The target is thioredoxin from Gammaproteobacteria.

Target sequence: MSQIESLQGKEVTVLFGTWCHDSEREVPRLFKLLDQSEVDLQNLTLFAVDRKKTDPDGFAARLELQYTPTIIVSEGGQEIARIIERPLEGLATDLQSQLSP

Starting antibody Fv, numbered sequentially along each chain: VH: EVQLQESGPSLVKPSQTLSLTCSVTGDPNKALSLSWIRKFPGNKLEYMGYISRKGSTTYHPSLKSRISITRDTSKNQHYLQLSSVTTEDTATYYCANYGMSYWGEGTLVTVSA VL: DIVLTQSPATLSVTPGDSVSLSCRASQSILSILHWYQQKSHESPRLLIKYASDLESGIPSRFSGSGSGTDFTLSINSVETEDFGMYFCQQNLEKPSTFGGGTKLEIK

A model of the two together, with the target as the first chain:
């Protein structure tokens, strides 16, 4: 019910590869978590990257992408949390820990 | 549990504004965020847009210039307005909760001169 | 827009048959695909979310599989109440889109 209410009103950016097994696992898990919590994101942006982890507009490089998937939480345009490749203790737990004041 | 029911006129003339209401009964917290979907003749479904728990809206790009989705939480009602309709807007209109596990019964709206 | 192509358009079967319905996406949608059933004069009913997650209250004879671009809804031993339309929906890329449907009808 309130597992990730800390995402309420936040901006979420997801960098992923359709070729990437970790992306195929973790991106749907993020969507399921958002569905269960019904949080209202300010924005949800999805960037597909190639096998070199680049995109035509250079967003991946500017966001310092190292591994896919990468989930970035921002507030007011400023990054406040980042999950790289996979969460350590679960997506909800890891996000909650990083977003707690 | 939550129940959803669409209402409004079944016949609208071209160039007019189509206005529908979705009434929520039961647990209103399960339908604060709500989507509108329509089904054209021939069984084609189109996701029209939704309104979030905080009232932010997201619309299908092809409808963005003509659509308005609003809500009155004190009445547990949601509203769809679609302006400048043509016969191509003839469809059965549905409201559904965010997870789309609860749907209204649907209401057929015919756009005809 | 991501186009979902459902095939066949119509399946005529006898109760007790097992069937598979196809949904193909114009580009990868990972596993962010949902299946709905709509019987005559009824509203759509959510069956499966995220390609394979069966919704609460849906009979276990329904199952879903697939990832990427090719998805399948399977009904093991079709029952008389299963006849109707089946739609897939992708929700990875906005706008969310639906397939054209498969009609499951009695032979």
């Amino acid at each position: 019910m309130s597992q990730i209410e800390s995402l309420q009103g936040k901006e979420v950016t997801v960098l992923f590869g359709t070729w990437c097994h970790d992306s195929e696992r973790e991106v749907p898990r993020l969507f399921k978590l958002l569905d269960q919590s019904e949080v209202d994101l300010q924005n949800l942006t999805l960037f597909a990257v190639d096998r070199k982890k680049t995109d035509p507009d250079g967003f991946a490089a500017r966001l310092e992408l190292q591994y896919t998937p990468t989930i970035i939480v921002s507030e007011g345009g400023q990054e406040i949390a980042r999950i790289i490749e996979r969460p350590l203790e679960g997506l909800a737990t890891d996000l909650q820990s990083q977003l707690s004041p | 549990e939550v129940q959803l029911q669409e209402s409004g006129p079944s016949l609208v003339k071209p160039s007019q504004t189509l206005s529908l209401t979705c009434s929520v009964t039961g647990d209103p917290n399960k339908a604060l965020s709500l989507s509108w979907i329509r089904k054209f003749p021939g069984n084609k479904l189109e996701y029209m847009g939704y309104i979030s728990r905080k009232g932010s809206t997201t619309y299908h790009p092809s409808l963005k210039s003509r659509i308005s989705i609003t809500r009155d939480t004190s009445k547990n009602q949601h509203y769809l307005q679609l302006s400048s309709v043509t016969t191509e807007d003839t469809a059965t209109y549905y409201c559904a909760n965010y997870g789309m596990s609860y749907w209204g019964e649907g209401t057929l709206v015919t756009v005809s001169a | 827009d991501i186009v979902l192509t459902q095939s066949p358009a119509t399946l005529s079967v006898t109760p007790g048959d097992s069937v598979s319905l196809s949904c193909r996406a114009s580009q990868s949608i990972l596993s962010i695909l949902h299946w709905y059933q709509q019987k005559s004069h009824e509203s759509p009913r959510l069956l499966i979310k995220y390609a394979s997650d069966l919704e609460s209250g849906i009979p276990s004879r329904f199952s879903g599989s697939g990832s990427g671009t090719d998805f399948t809804l399977s009904i093991n031993s079709v029952e008389t109440e299963d006849f109707g339309m089946y739609f897939c929906q992708q929700n990875l890329e906005k706008p969310s889109t639906f397939g054209g449907g498969t009609k499951l009808e009695i032979k």

All structures, and all gains, losses and neutral effects on binding, are computational estimates rather than measurements.

The first trial combines heavy-chain K54R with light-chain I32Q. K54, in CDR-H2, rests against target Q8 and D40, and its backbone hydrogen-bonds to D40; I32, in CDR-L1, contacts target P28 and F31. Were the binder to take on both, the predicted result would be a large loss of binding. No reliable complex emerges. A polar glutamine may suit that nonpolar patch poorly, but neither substitution is tested alone.

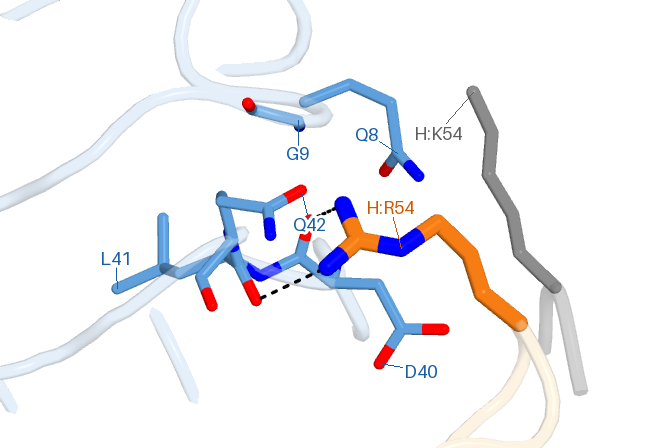
Heavy-chain K54R near target Q8 and D40, with the old side chain gray, the new one orange and target residues blue. Only one of the repeated predictions is pictured each time, with dashes for its possible hydrogen bonds; the text goes by what most predictions agree on, which may be fewer bonds.

Trial 2 pairs heavy-chain K54F, at the same Q8/D40 contact, with light-chain S28G, where serine touches target T18. The pair seems not to matter for predicted binding. F54 still lies against Q8 and D40, G28 only grazes T18, and heavy-chain Y98 loses contact with target D35. The lysine's charge appears dispensable.

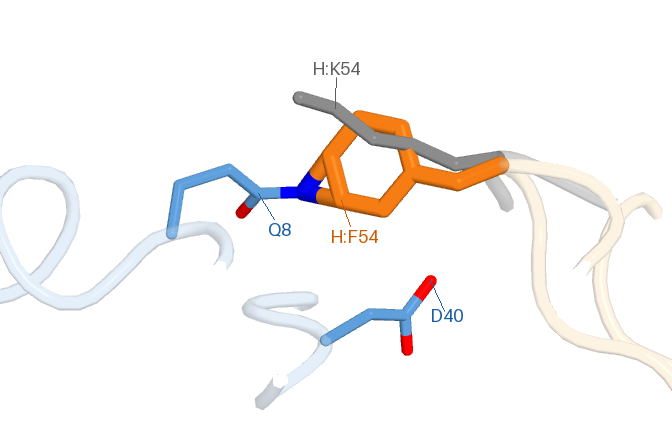
Heavy-chain K54F with target Q8 and D40.

Trial 3 makes light-chain Y50D in CDR-L2. The tyrosine lies along the target helix at F31, K32 and D35, hydrogen-bonding to the F31 backbone and to D35. With Y50D, the binder is predicted to rank far below the current lead, still the starting design. It has no dependable pose, probably because aspartate lacks the ring's broad surface and the hydroxyl's reach.

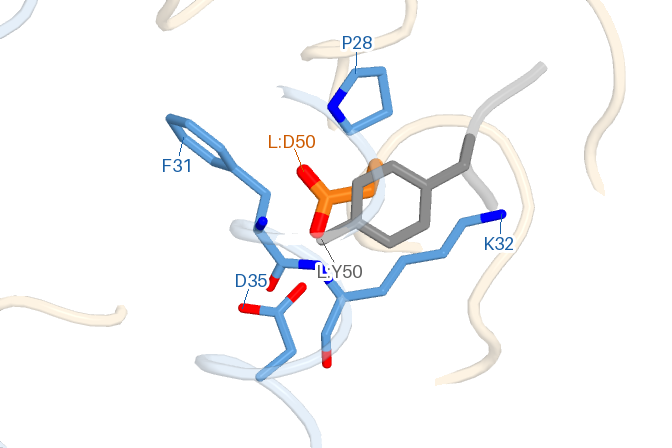
Light-chain Y50D with target F31, K32 and D35.

Trial 4 combines heavy-chain Y98N, in CDR-H3, with light-chain Y50N, replacing two tyrosines that contact target D35. The variant is expected to bind much more loosely than the current lead. Its placement is uncertain. Asparagine is neutral, so the problem at position 50 may be the missing ring more than charge, although Y98N could also contribute.

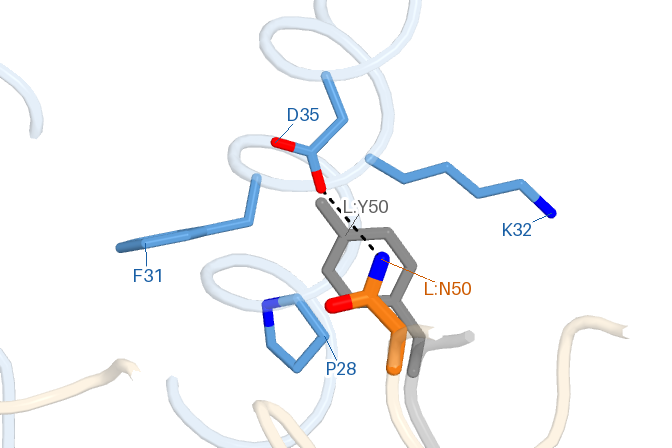
Light-chain Y50N with target F31, K32 and D35.

Trial 5 makes heavy-chain Y98R, at that D35 contact, and light-chain N91G, where asparagine only brushes target F31. The computed effect on binding is about nil. R98 meets target E38 and hydrogen-bonds to the backbones of L34, E38 and V39, while G91 remains marginal. Polar bonds at the helix end plausibly offset the lost aromatic contact.

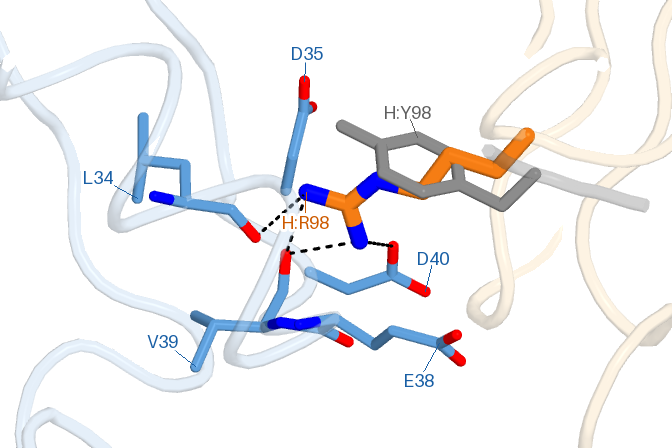
Heavy-chain Y98R with target L34, D35, E38 and V39.

Trial 6 combines heavy-chain K54Q with light-chain S28L/L92F. The old residues touch target Q8/D40, T18 and F31, respectively. Adopting all three would leave predicted binding essentially unchanged. Q54 hydrogen-bonds to Q8 and the E38 backbone, L28 keeps T18, and F92 extends to target F16 and L46. Heavy-chain S56 gains a hydrogen bond to D40, while light-chain L30 loses T18. Gains and losses may cancel.

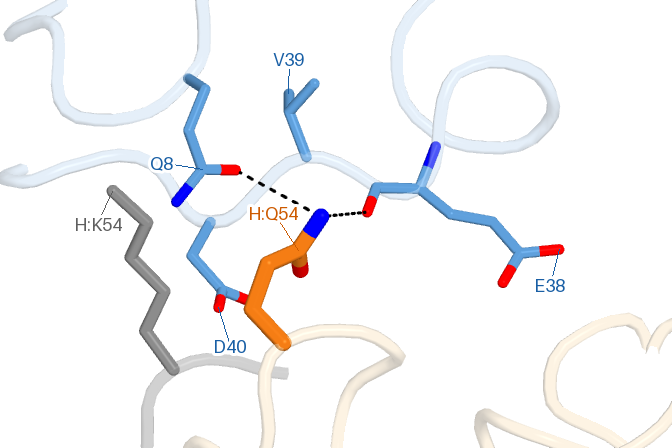
Heavy-chain K54Q with target Q8, E38 and D40.

Trial 7 joins heavy-chain K54L, at target Q8 and D40, to light-chain I32Y/L92M, where both old residues contact target F31. The set seems to hurt predicted binding severely. No trustworthy pose results. Tyrosine may be too bulky beside target P28 and F31, though the substitutions cannot be separated.

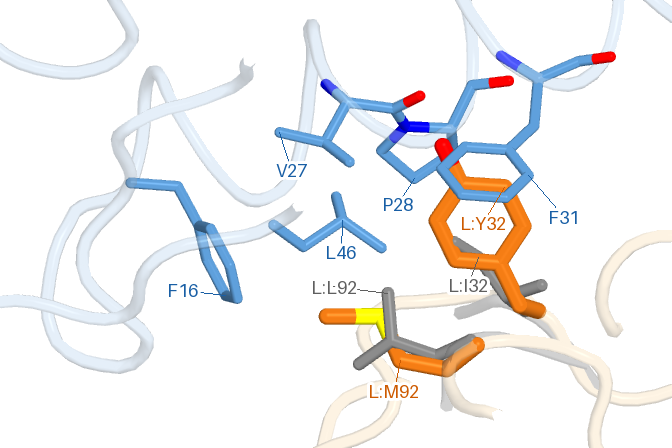
Light-chain I32Y/L92M near target P28 and F31, overlaid on the earlier design's pose.

Trial 8 makes heavy-chain S52D and light-chain Y50R/L92V. S52 hydrogen-bonds to target D40, Y50 lines the helix, and L92 touches target F31. With these, the binder likely ranks far below the current lead in modelled binding. The complex is poorly defined. Aspartate could repel D40, valine offers F31 less surface, and the tyrosine is again missing.

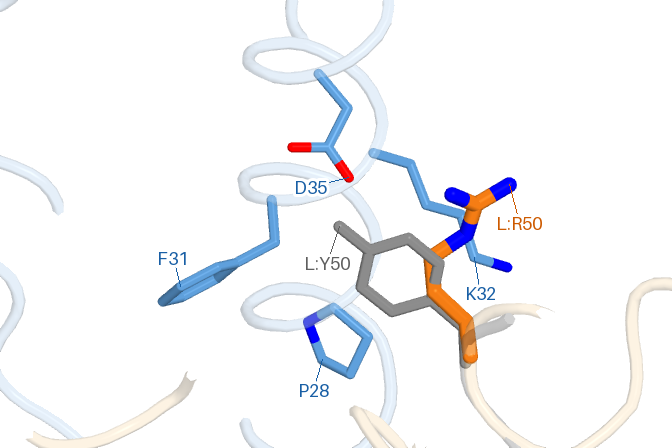
Light-chain Y50R near target F31, K32 and D35, overlaid on the earlier design's pose.

Trial 9 tests heavy-chain S52T alone, altering the serine that hydrogen-bonds to target D40. Predicted affinity is on par with the current lead. Threonine touches D40 without that bond, suggesting the bond contributes little.

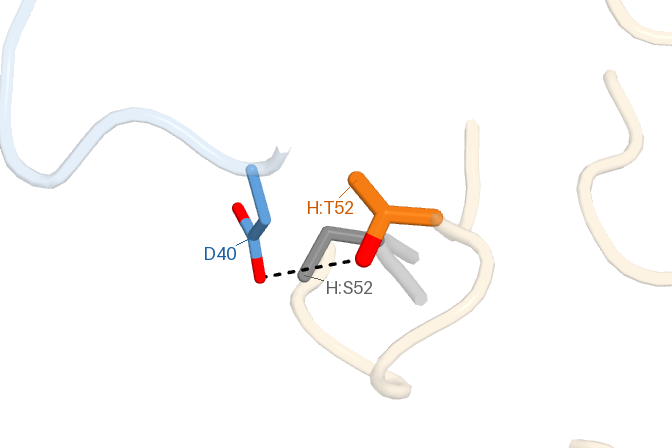
Heavy-chain S52T with target D40.

Trial 10 isolates light-chain L92F in CDR-L3, where leucine contacts target F31. The computed effect on binding is favorable, and the variant becomes the current lead. F92 spans helical F31 and strand residues F16 and L46, although light-chain L30 loses target T18. The larger ring probably covers this hydrophobic patch more fully, a benefit that the accompanying substitutions may have masked in trial 6.

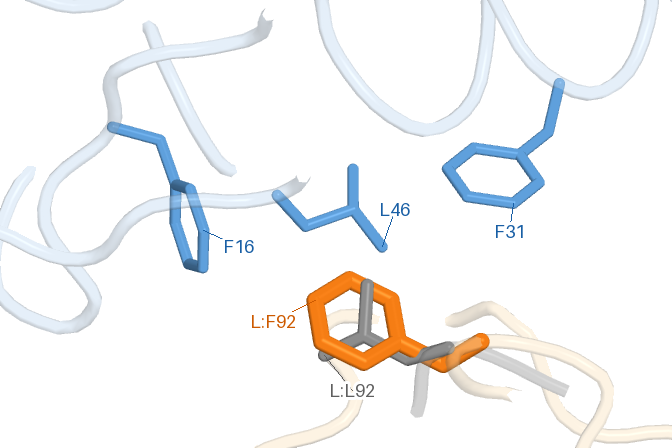
Light-chain L92F with target F16, F31 and L46.

Trial 11 adds heavy-chain G99R and light-chain I32V/D53E. G99, in CDR-H3, has no stable contact; I32 touches target P28 and F31; and D53 forms a salt bridge with target K32. Taking these on would improve predicted binding, so all three are carried forward. R99 forms a salt bridge with target E38 and hydrogen-bonds to the D35 and Q36 backbones. V32 retains only F31, E53 preserves the K32 bridge, and light-chain K49 loses its bridge to D35. Arginine suits this acidic helix end, but its share of the gain is not isolated.

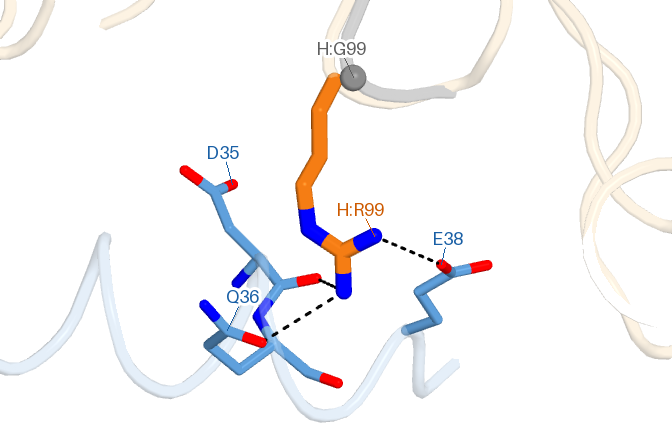
Heavy-chain G99R with target D35, Q36 and E38.

Trial 12 pairs heavy-chain Y50L with light-chain Y50D. The heavy-chain tyrosine scarcely reaches target D40, whereas the light-chain one engages F31, K32 and D35. The pair seems very harmful to predicted binding. No credible pose remains, as with Y50D alone, so the added contacts apparently cannot compensate.

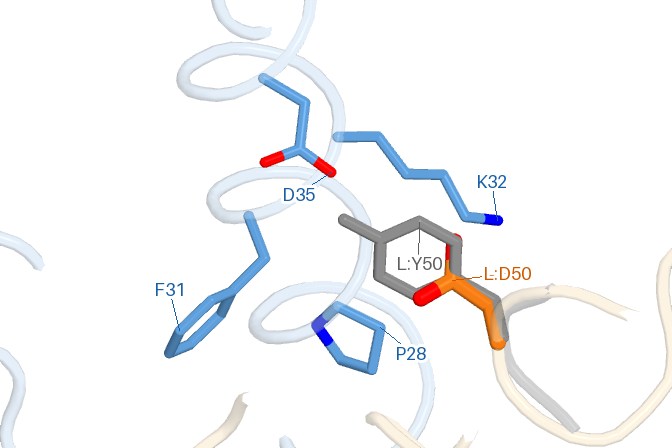
Light-chain Y50D near target F31, K32 and D35, overlaid on the earlier design's pose.

Trial 13 combines heavy-chain Y98P with light-chain Y50R/E53Y. Y98 now touches target D35 and E38, Y50 lies on the helix, and E53 pairs with target K32. With this set, the binder is expected to rank well below the current lead. It cannot be placed reliably. Both tyrosines and the salt bridge are removed together, and proline may also distort CDR-H3.

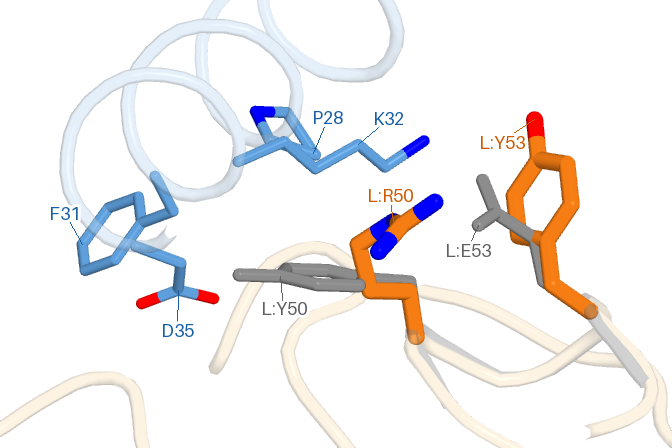
Light-chain Y50R/E53Y near target K32 and D35, overlaid on the earlier design's pose.

Trial 14 makes heavy-chain S33D/S56T and light-chain Y50M. S33, in CDR-H1, hydrogen-bonds to target E38, S56 skims target D40, and Y50 retains its helix contacts. The variant is predicted to bind far more loosely. Its pose is unresolved. Methionine cannot reproduce the tyrosine's hydrogen bonding, and D33 may repel E38.

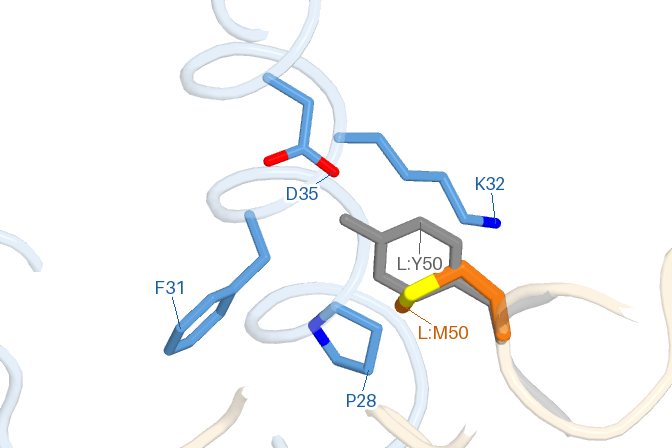
Light-chain Y50M near target F31, K32 and D35, overlaid on the earlier design's pose.

Trial 15 tests heavy-chain R53G. This CDR-H2 arginine, initially paired with target E38, forms a salt bridge with E5 in the current lead. The computed effect on binding is unfavorable. Glycine makes no lasting contact, consistent with a need for a long cationic side chain among these acidic loops.

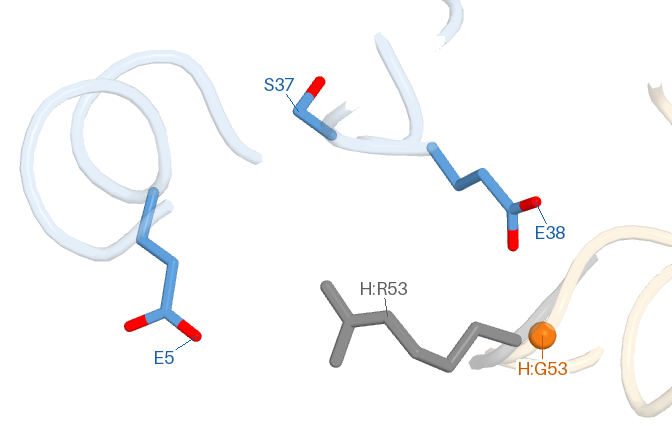
Heavy-chain R53G with target E5 and E38.

Trial 16 pairs heavy-chain S52G, at the hydrogen bond to target D40, with light-chain E93Y, a CDR-L3 position lacking steady contact. Adopting both would improve predicted binding, and the variant becomes the current lead. Y93 rests on target L46. G52 hardly touches D40, but the backbones of heavy-chain R53 and K54 gain hydrogen bonds to it, and R53 also bonds to the E38 backbone. Glycine may let the loop settle closer while tyrosine extends the hydrophobic contact; neither is tested separately.

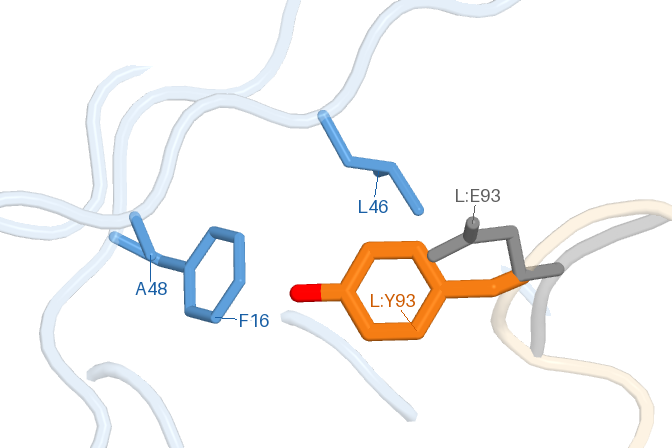
Light-chain E93Y with target F16, L46 and A48.

Trial 17 combines heavy-chain R53Y/S56K with light-chain L30M. R53 engages target E5, E38 and D40, S56 hydrogen-bonds to D40, and L30 contacts target F16, V27 and P28. The set seems to hurt predicted binding. Y53 lacks the E5 bridge. K56 reaches target L41 and Q42 but loses the serine's side-chain bond, and M30 trades V27 and P28 for S23 and E24. Heavy-chain S33 and Y98 also lose E38. Losing the arginine may contribute, as trial 15 suggests.

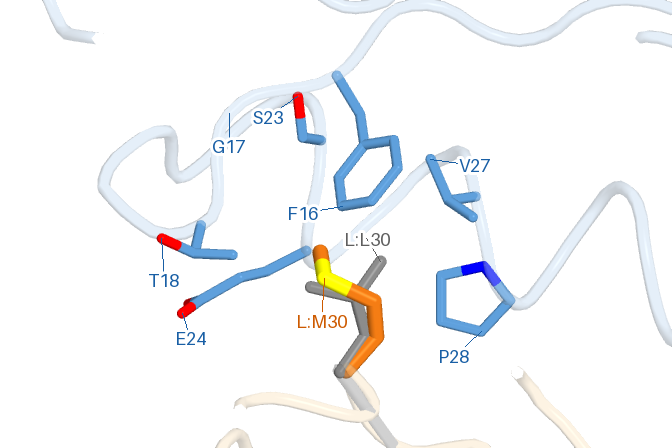
Light-chain L30M with target F16, S23, E24, V27 and P28.

The best design overall comes from trial 16 and carries heavy-chain S52G/G99R and light-chain I32V/D53E/L92F/E93Y. It has a confidently modelled interface and is predicted to bind far better than the starting design.

Final sequence: VH: EVQLQESGPSLVKPSQTLSLTCSVTGDPNKALSLSWIRKFPGNKLEYMGYIGRKGSTTYHPSLKSRISITRDTSKNQHYLQLSSVTTEDTATYYCANYRMSYWGEGTLVTVSA VL: DIVLTQSPATLSVTPGDSVSLSCRASQSILSVLHWYQQKSHESPRLLIKYASELESGIPSRFSGSGSGTDFTLSINSVETEDFGMYFCQQNFYKPSTFGGGTKLEIK

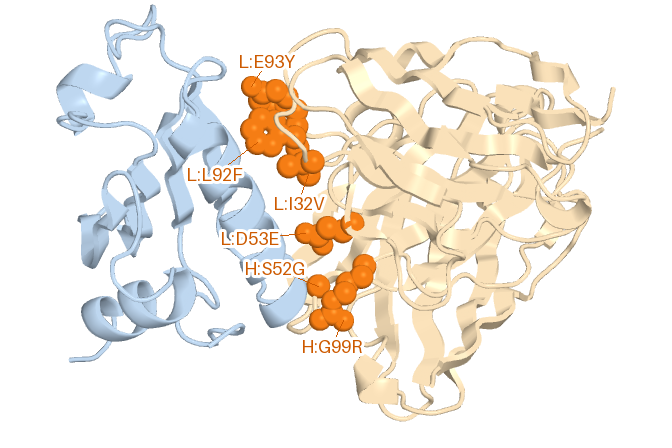
The final complex, with the target pale blue, the binder pale orange and side chains that differ from the start as orange spheres.

Against this target, the predictions favor a hydrophobic light-chain surface and a polar, cationic heavy-chain surface. Light-chain Y50 appears central, supplying a ring and hydroxyl to target F31, K32 and D35. Target F16, V27, P28, F31 and L46 are best covered by phenylalanine at light-chain 92, supported by compact aliphatic residues at 30 and 32 and possibly tyrosine at 93. An acid at light-chain 53 complements target K32.

On the heavy chain, the predictions favor arginines at 53 and 99 for target E5 and E38, a small residue at 52, and hydrogen bonds from the CDR-H2 backbone and S56 to target D40. Heavy-chain 54 and 98 and light-chain 28 tolerate some variation. The clearest changes to avoid are replacing light-chain Y50 and removing heavy-chain R53. Acids facing target E38 or D40, and polar or bulky residues at light-chain 32, also look unfavorable, although that evidence comes only from combined substitutions.